Engineer: The target is a DUF3293 domain-containing protein from Luteimonas, possibly just one domain of it. Its sequence: MNNQHPIDDTRLVALLHAYLDARYRWQYRDDWHDIVIGLPTPGLDLRYPDTAGYGLVSAWNPMSIARPPTENRRSDKALDAELSALGLAHMPAFASATDRSWREPSWIVFGMDVAEFDALAQRYGQLGTLWWPRETAVRLRMYAHRPAGLEGDQHVDWLR

The starting design is a 93-residue minibinder: MSVRELYKEVLKLLKQLLGEVEDEIDFDFDEDDEEEEEEKYMSVSNYLRQIKAEDEEKFESLWDAFEELEDADDEEIEEILEKVIEKVEEILS

In silico complex, binder last:
């Protein structure tokens, strides 16, 4: 039933803006580094020269609906285990609101095929992810139809 | 890193956070200080995410206590950090 009904356009616009405004960060040793939609990630490119690119995906709060932290931690551990079983290099990362109203642990996955990455993200109920080949701008991937009347963004891909 | 080494890194970061909170009471705290605290929180979370715990009950209890920081009032933060530190020390003991 619910897989056959689109998400409300008003909610999709709110989620899009939250994802575009979010702060995405990864850690190398003791230093944290930003990932910015629309910009490349030279720090990652330097440190991971053999990868073709990156995906950022979370197992937190499927469909952007809050749930008990224990369930989120279980899903995060399952995602970690699945990436390991596939033999895919990955590292922890975070997405958060700048006002600290929400914070989501995530994984940066290295060198995963984009179609497989999209399928993985959707199995974990994620409505948005980041994806970018090395030396290219970070893109936001939305697993929904673009709401009618919404102005396009050159760094946002609507995949329904 | 081994599980024991991960817990030791978590303990180190928690003690640093506790010291910063105690200094905040006595001194002004600015946006750069808040950024550094946020980074330590994220680092603790990332270390916990890598732990393959032998005692799941103690590990989940530790993580539940750590997550109390998400909704904590300023006056609660020190007490919560002390509780989390005690739980890590118990696991390492």
């Amino acid at each position: 039933m619910n897989n056959q009904h689109p998400i409300d356009d008003t909610r999709l616009v709110a989620l899009l803006h939250a994802y575009l405004d979010a702060r995405y960060r990864w850690q190398y040793r003791d230093d944290w580094h930003d990932i910015v939609i629309g910009l490349p990630t030279p720090g990652l490119d330097l440190r991971y020269p053999d990868t073709a690119g990156y995906g950022l995906v979370s197992a937190w709060n499927p469909m952007s609906i809050a749930r008990p932290p224990t369930e989120n931690r279980r899903s995060d551990k399952a995602l970690d285990a699945e990436l390991s079983a596939l033999g895919l290099a990955h590292m922890p990362a975070f997405a958060s609101a700048t006002d600290r109203s929400w914070r989501e642990p995530s994984w940066i996955v290295f060198g995963m095929d984009v179609a497989e990455f999209d399928a993985l993200a959707q199995r974990y109920g994620q409505l948005g992810t980041l994806w970018w080949p090395r030396e290219t701008a970070v893109r936001l991937r939305m697993y929904a139809h673009r709401p009618a009347g919404l102005e396009g963004d050159q760094h946002v891909d609507w995949l329904r | 890193m081994s599980v024991r080494e991960l817990y030791k890194e978590v303990l180190k970061l928690l003690k640093q956070l506790l010291g910063e909170v105690e200094d905040e009471i006595d001194f002004d705290f600015d946006e750069d200080d808040e950024e550094e605290e946020e980074e330590k929180y994220m680092s603790v979370s990332n270390y916990l995410r890598q732990i393959k715990a032998e005692d799941e009950e103690k590990f989940e209890s530790l993580w539940d206590a750590f997550e109390e920081l998400e909704d904590a009032d300023d006056e609660e933060i020190e007490e919560i950090l002390e509780k989390v530190i005690e739980k890590v020390e118990e696991i390492l003991s």

Where does it sit?

Analyst: On a face of the target where strands carry Trp32, Pro92, Phe94 and Arg103, a helix carries Arg73, Asp76 and Asp80, and a loop adds Arg100. The binder meets it with its second and third helices. Every structure and binding effect here is a computed prediction, not a measurement.

Engineer: What does E35Q/M42I/S43V/E60W do?

Analyst: The design is predicted to bind much more weakly, in a different pose. Binder positions 35 and 60 lose their salt bridges to the target's Arg23 and Arg73. Ile42 and Val43 both lie against target Phe94, giving up the contacts with Trp32. Lost charge pairing may contribute, but no change is isolated.

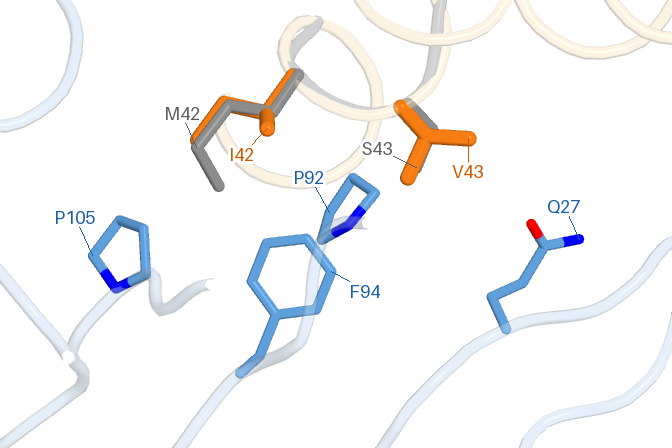
M42I/S43V near target Gln27, Pro92, Phe94 and Pro105, with the old binder overlaid on the new pose; old side chains are gray, new ones orange and target residues blue. Throughout, dashed lines are the polar contacts of just the one model drawn; a bond that most other predictions lack is treated as absent in the text.

Engineer: And E35D/E39W/M42W/R49Y?

Analyst: The modelled interface deteriorates sharply, and the binder shifts. Its Arg49 pairs with the target's Asp76 and hydrogen-bonds to the backbone of Ala93 and Ser106; Tyr49 reaches target Asp80 and His90 instead. The new tryptophans find target Phe94, while the shorter Asp35 loses target Arg23. Added aromatic contact apparently cannot replace the original arrangement.

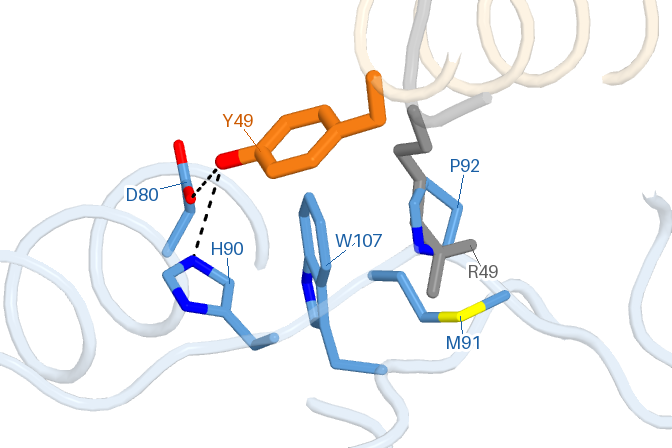
R49Y near target Asp80, His90 and Trp107, with the old binder overlaid on the new pose.

Engineer: How about E39R/S45K/N46S/D64S?

Analyst: Predicted binding is far weaker, with no reliable placement for the binder. In the starting design, Ser45 and Asn46 rest on the target's Phe94, and Asp64 pairs with its Arg73. Adding positive charge and removing acids plausibly suits this arginine-rich surface poorly.

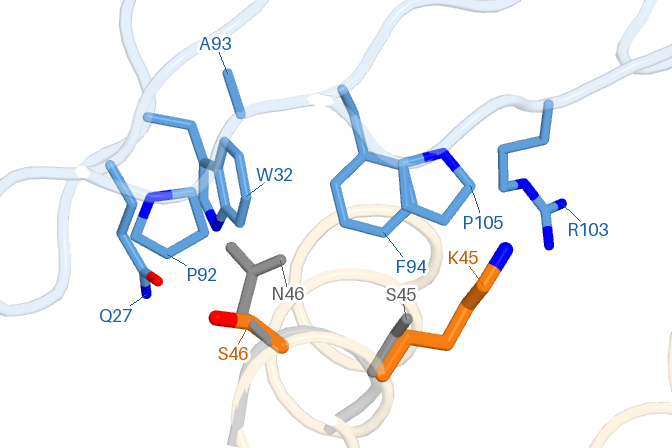
N46S/S45K overlaid on the earlier pose, near target Pro92 and Phe94.

Engineer: What happens with S43A/Q50M?

Analyst: This one is predicted to bind more tightly and becomes the current lead. Binder Ala43 gives up serine's hydrogen bonds to the target's Gln27 and Trp32, but the binder's Asn46 and Tyr47 now bond to Gln27, and its Glu39 pairs with target Arg25. Met50 settles against target Pro92, which glutamine only grazed. Either the nonpolar contact or the rearranged bonds could explain the gain.

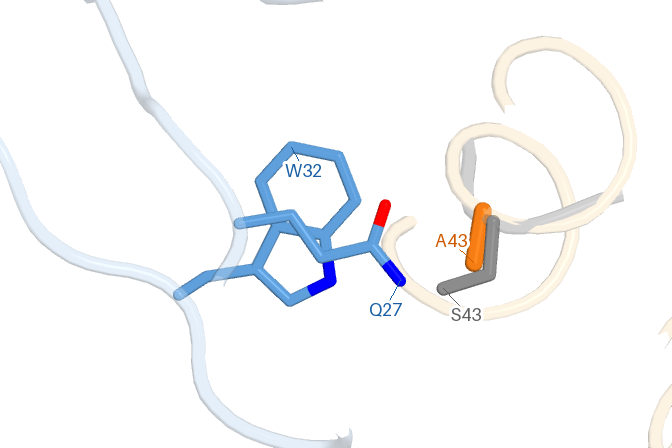
S43A beside target Gln27 and Trp32.

Engineer: On that lead, what about R49Q/K52E/E67K/E70D?

Analyst: The modelled interface deteriorates badly, leaving no dependable pose. Binder Arg49 loses the charge that matches target Asp76. The reversals at 52 and 67 would put like charges by the target's Asp80 and Arg73, and Asp70 has less reach toward its Arg103. Any of these could hurt.

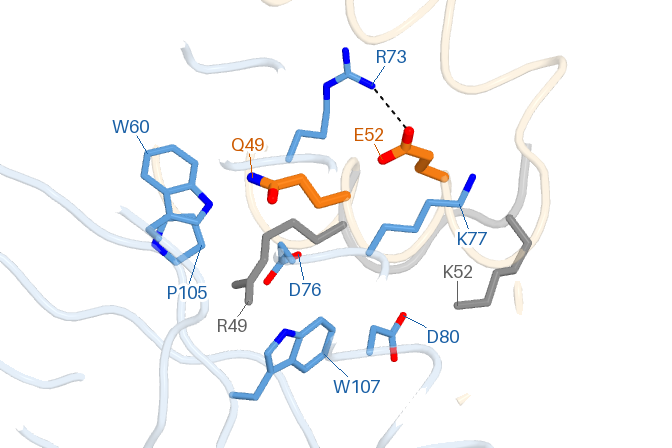
R49Q/K52E near target Asp76, Asp80 and Trp107.

Engineer: And E38L/E39K/N46M/E60Q?

Analyst: It is expected to bind far more weakly, and its position is uncertain. The replaced glutamates pair in the current lead with the target's Arg25, Arg100, Arg73 and Lys77, while methionine cannot reproduce binder Asn46's hydrogen bond to target Gln27. The combined loss of polar partners is a likely cause.

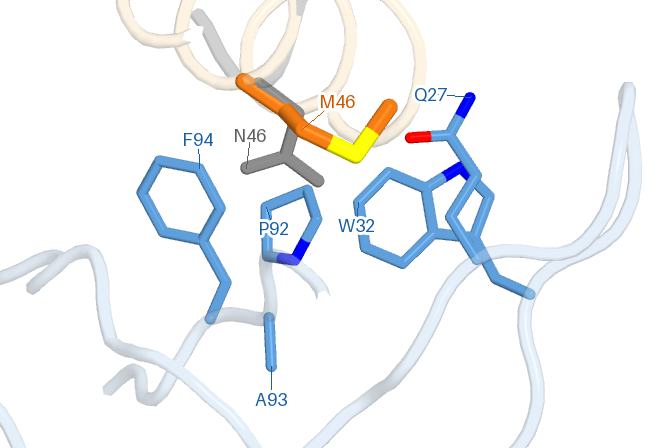
N46M overlaid on the earlier pose, near target Gln27, Pro92 and Phe94.

Engineer: What does K52R/F59G give?

Analyst: Predicted binding is about the same, so the current lead stays. Binder Arg52 keeps lysine's salt bridge to target Asp80 and adds Asp76, while Gly59 drops a faint contact with target Lys77. Binder Glu38 and Glu39 release target Arg25, and Glu35 takes it up. The gains and losses may cancel.

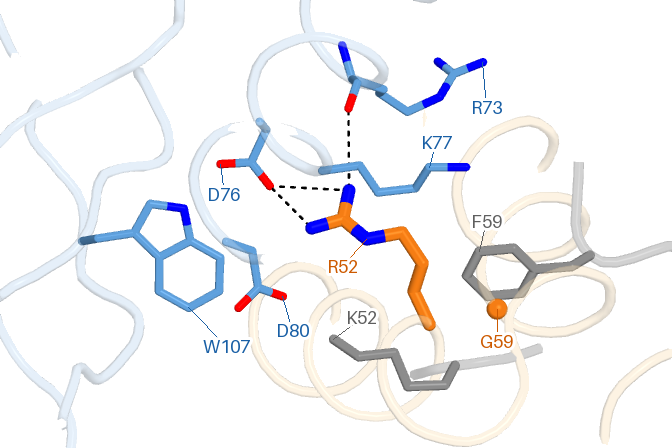
K52R/F59G near target Asp76, Lys77 and Asp80.

Engineer: Then V3I/E34L/E39K/I91V?

Analyst: The modelled interface deteriorates greatly. Binder Leu34 loses glutamate's salt bridge to target Arg100, and Lys39 loses target Arg25 while still lying on Trp32. Elsewhere, binder Glu60 lets go of target Arg73. Binder positions 3 and 91 have no stable target contact, so any effect there would be indirect.

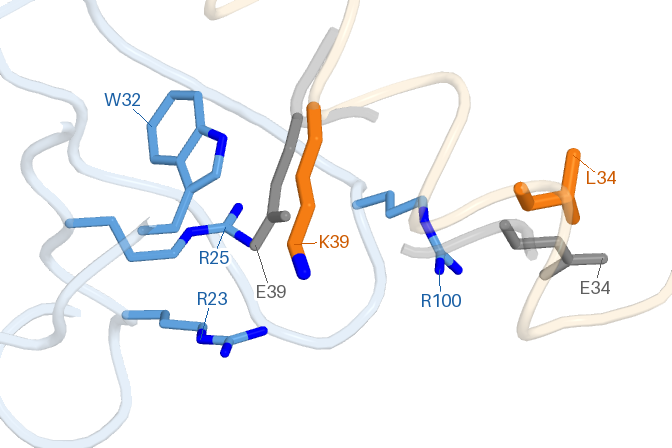
E39K/E34L near target Arg25, Trp32 and Arg100.

Engineer: How does E39L/Y47F/E60R/W63M fare?

Analyst: It is predicted to bind much more weakly, with no trustworthy pose. Binder Phe47 lacks tyrosine's hydroxyl for target Gln27, Leu39 cannot pair with target Arg25, and Met63 replaces a ring resting on target Arg73. Binder Arg60 would face the target's Arg73 and Lys77, so repulsion is one possibility.

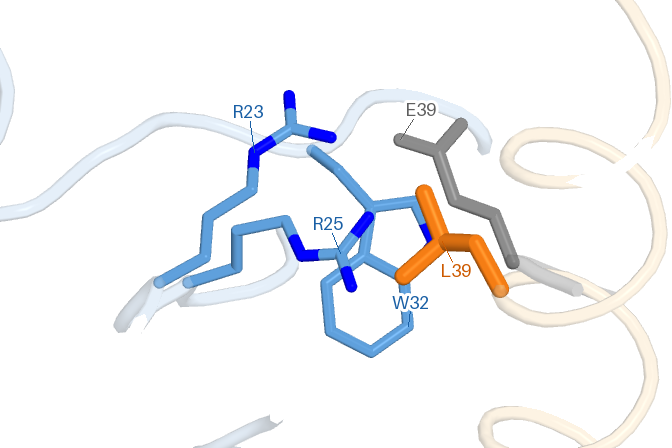
E39L overlaid on the earlier pose, near target Arg25 and Trp32.

Engineer: And E38K/K52R?

Analyst: Predicted binding weakens sharply. Binder Glu38 pairs with the target's Arg25 and Arg100, whereas Lys38 sits close to the like-charged Arg103. Binder Arg52 again bridges target Asp76 and Asp80. Since K52R appeared in an earlier design without net harm, the reversal at 38 is the likelier cause.

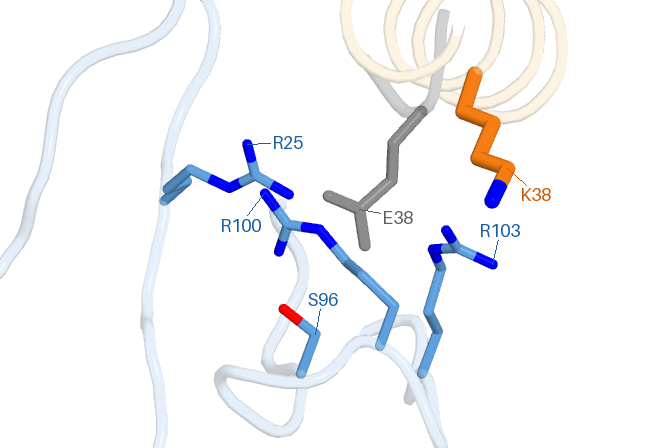
E38K among target Arg25, Arg100 and Arg103.

Engineer: What of K12R/M42L/A43S/D64E?

Analyst: The modelled interface is essentially level, and the current lead is kept. Binder Arg12 gains a salt bridge to target Asp30, and Ser43 restores its bonds to target Gln27 and Trp32. Leu42 still covers target Trp32 and Phe94 but leaves Arg25 and Arg103, while Glu64 only brushes target Arg73. These effects may offset one another.

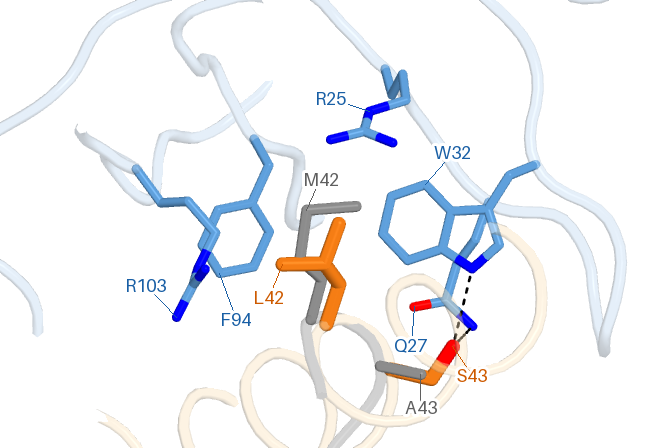
M42L/A43S near target Gln27, Trp32 and Phe94.

Engineer: And E38I/K52Q?

Analyst: Weaker binding is predicted. Binder Ile38 lies against the target's Arg100 and Arg103 but cannot pair with their charges. Gln52 trades the salt bridge with target Asp80 for a hydrogen bond to Asp76, and binder Glu70 loses target Arg103. Neutral contacts seem a poor substitute here.

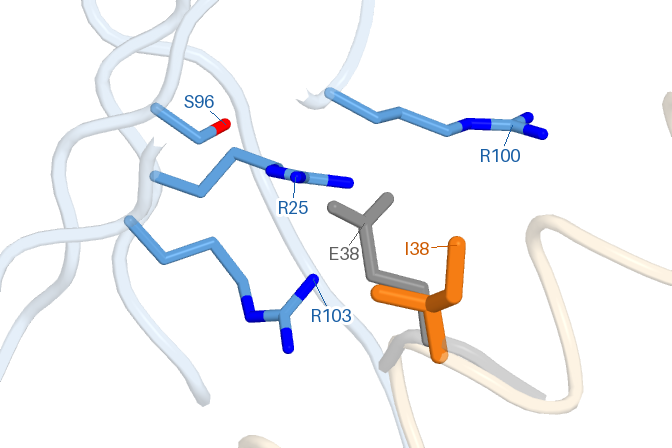
E38I near target Arg25, Arg100 and Arg103.

Engineer: What comes of E38W/A43G/R49L/W63D?

Analyst: The modelled interface deteriorates severely, and no pose is convincing. Binder Trp38 has no charge for the target's arginines, and Leu49 can form neither the salt bridge to target Asp76 nor arginine's bonds to the target backbone. Gly43 may also loosen the helix. Asp63 cannot be judged in this company.

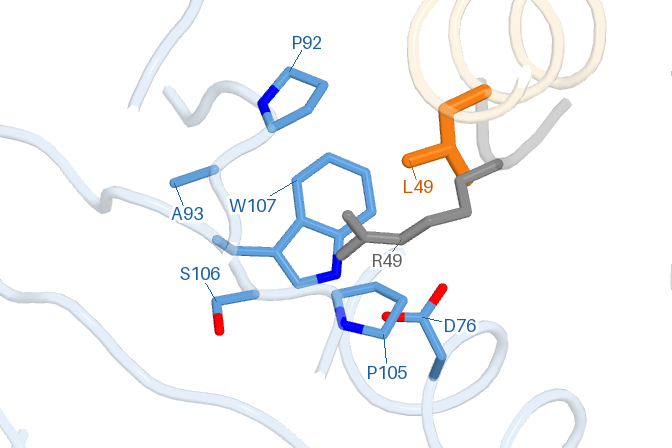
R49L near target Asp76, Ala93, Ser106 and Trp107.

Engineer: How about E37L/E39K?

Analyst: Predicted binding hardly moves, and neither change is kept. Binder position 37 stays clear of the target. Lys39 still rests on target Trp32, and although positions 38 and 39 release target Arg25, binder Glu35 picks up both Arg25 and Arg100. Lysine therefore seems tolerable at 39, which shifts suspicion for V3I/E34L/E39K/I91V toward its other changes, perhaps E34L.

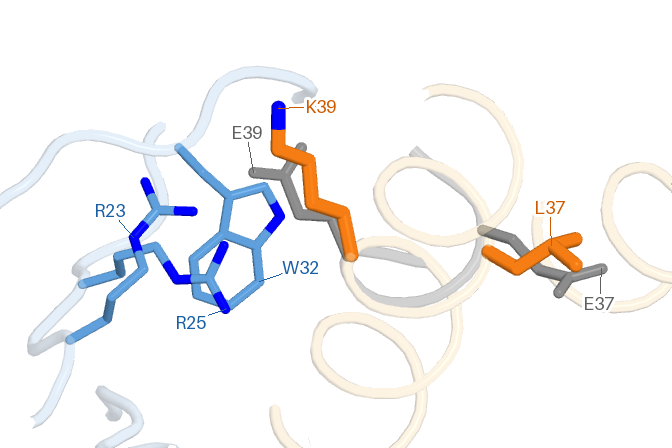
E39K/E37L with target Arg23, Arg25 and Trp32.

Engineer: And E38L/Y47W/F59W/E60Q?

Analyst: This design is predicted to bind far more weakly. Binder Leu38 touches the target's Arg100 and Arg103 without salt bridges, and Gln60 retains only a hydrogen bond to its Arg73. Trp47 loses tyrosine's bond to target Gln27, though Trp59 gains contact with target Lys77. Every design lacking Glu38 has lost ground, which suggests that acid matters, though it never changes alone.

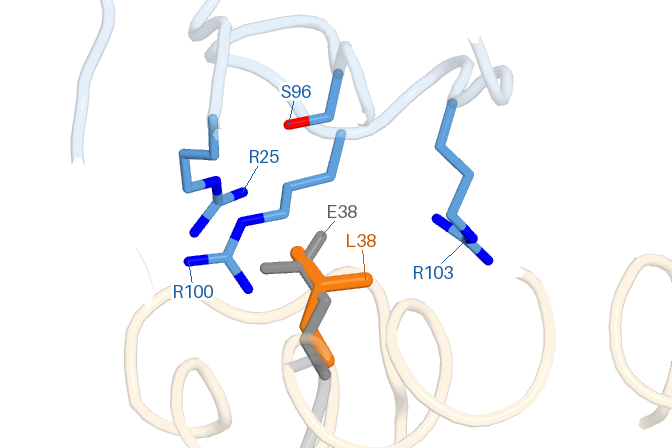
E38L near target Arg25, Arg100 and Arg103.

Engineer: What about E35Q/M42L/N46S/R49H?

Analyst: The modelled interface deteriorates heavily, without a settled pose. Binder Gln35 lacks the charge for target Arg23, and Ser46 may fall short of target Gln27. His49 is shorter than arginine and mostly neutral, so it probably cannot span target Asp76 and the nearby backbone. Leu42, seen earlier without net harm, is less suspect.

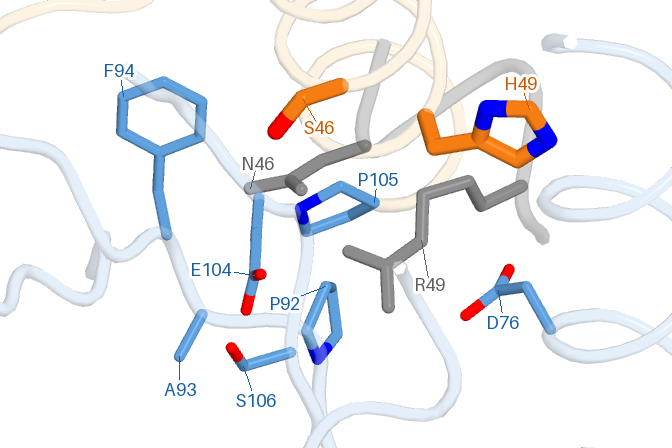
R49H/N46S near target Asp76, Phe94 and Ser106.

Engineer: And K12R/E39K/A53S/W63E?

Analyst: It is predicted to bind more tightly and becomes the current lead. Binder Glu63 still lies along target Arg73, as tryptophan did, but now forms salt bridges with Arg73 and Lys77, taking over from binder Glu60. Arg12 reaches target Asp30, Lys39 stays on target Trp32 while Glu35 takes over its link to Arg25, and Ser53 makes no lasting contact. K12R and E39K each appeared in level designs, making W63E a plausible but unproven source of the gain.

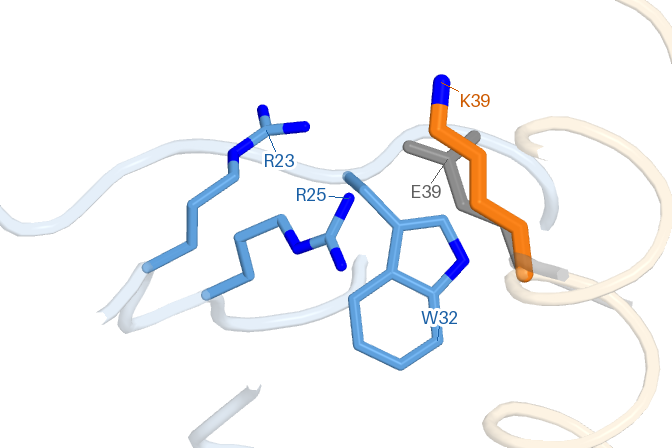
E39K with target Arg23, Arg25 and Trp32.

Engineer: From there, what does R12K/A43S/F59G/I77V do?

Analyst: The modelled interface deteriorates, so the current lead stands. Binder Lys12 loses target Asp30. Ser43 regains its bonds to target Gln27 and Trp32, but binder Asn46 loses Gln27, perhaps through competition. The binder's Gly59 and Val77 make no stable target contact, and its Lys52 and Glu63 lose their salt bridges to target Asp80 and Lys77, respectively. The contacts don't single out one change.

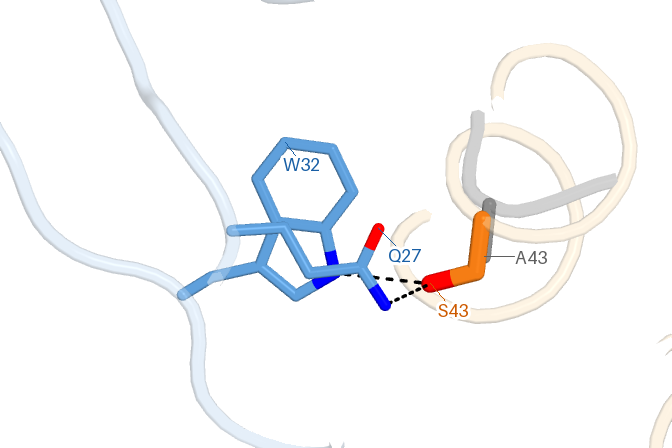
A43S beside target Gln27 and Trp32.

Engineer: Which design is best overall?

Analyst: The one carrying S43A/Q50M and K12R/E39K/A53S/W63E. It is predicted to bind more tightly than the start, with a confidently modelled interface. Its sequence: MSVRELYKEVLRLLKQLLGEVEDEIDFDFDEDDEEEEEKKYMAVSNYLRMIKSEDEEKFESLEDAFEELEDADDEEIEEILEKVIEKVEEILS

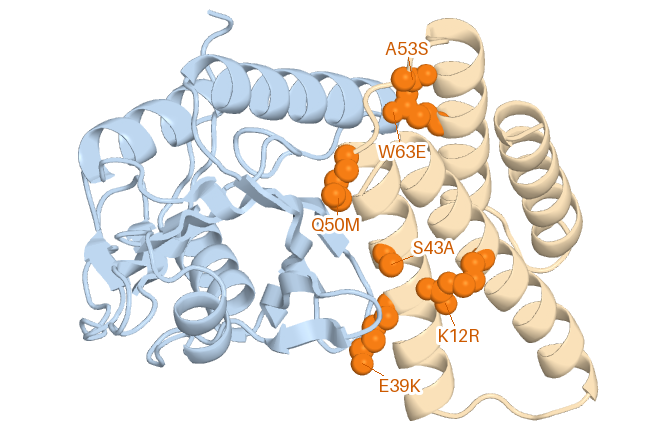
The final complex, with the target pale blue, the binder pale orange and side chains that differ from the start as orange spheres.

Engineer: So what does this target want from a binder?

Analyst: The predictions favor a nonpolar centre with matched charges around it. At the centre, binder Met42 covers the target's Trp32 and Phe94, Met50 meets its Pro92, and a small Ala43 accompanies hydrogen bonds from Asn46 and Tyr47 to its Gln27. Binder Arg49 ties target Asp76 to the backbone of Ala93 and Ser106; every design replacing it fares much worse, though always with other changes.

Around that, they favor acids at binder positions 34, 35, 38 and 70 for the target's Arg23, Arg25, Arg100 and Arg103, and at 63, 64 and 67 for its Arg73 and neighbouring Lys77. Positive side chains suit 52 and 12, facing target Asp80 and Asp30, while 39 accepts glutamate or lysine against target Trp32. They argue against reversing the charge at 38, stripping several acids at once, and trading salt bridges for hydrophobic bulk.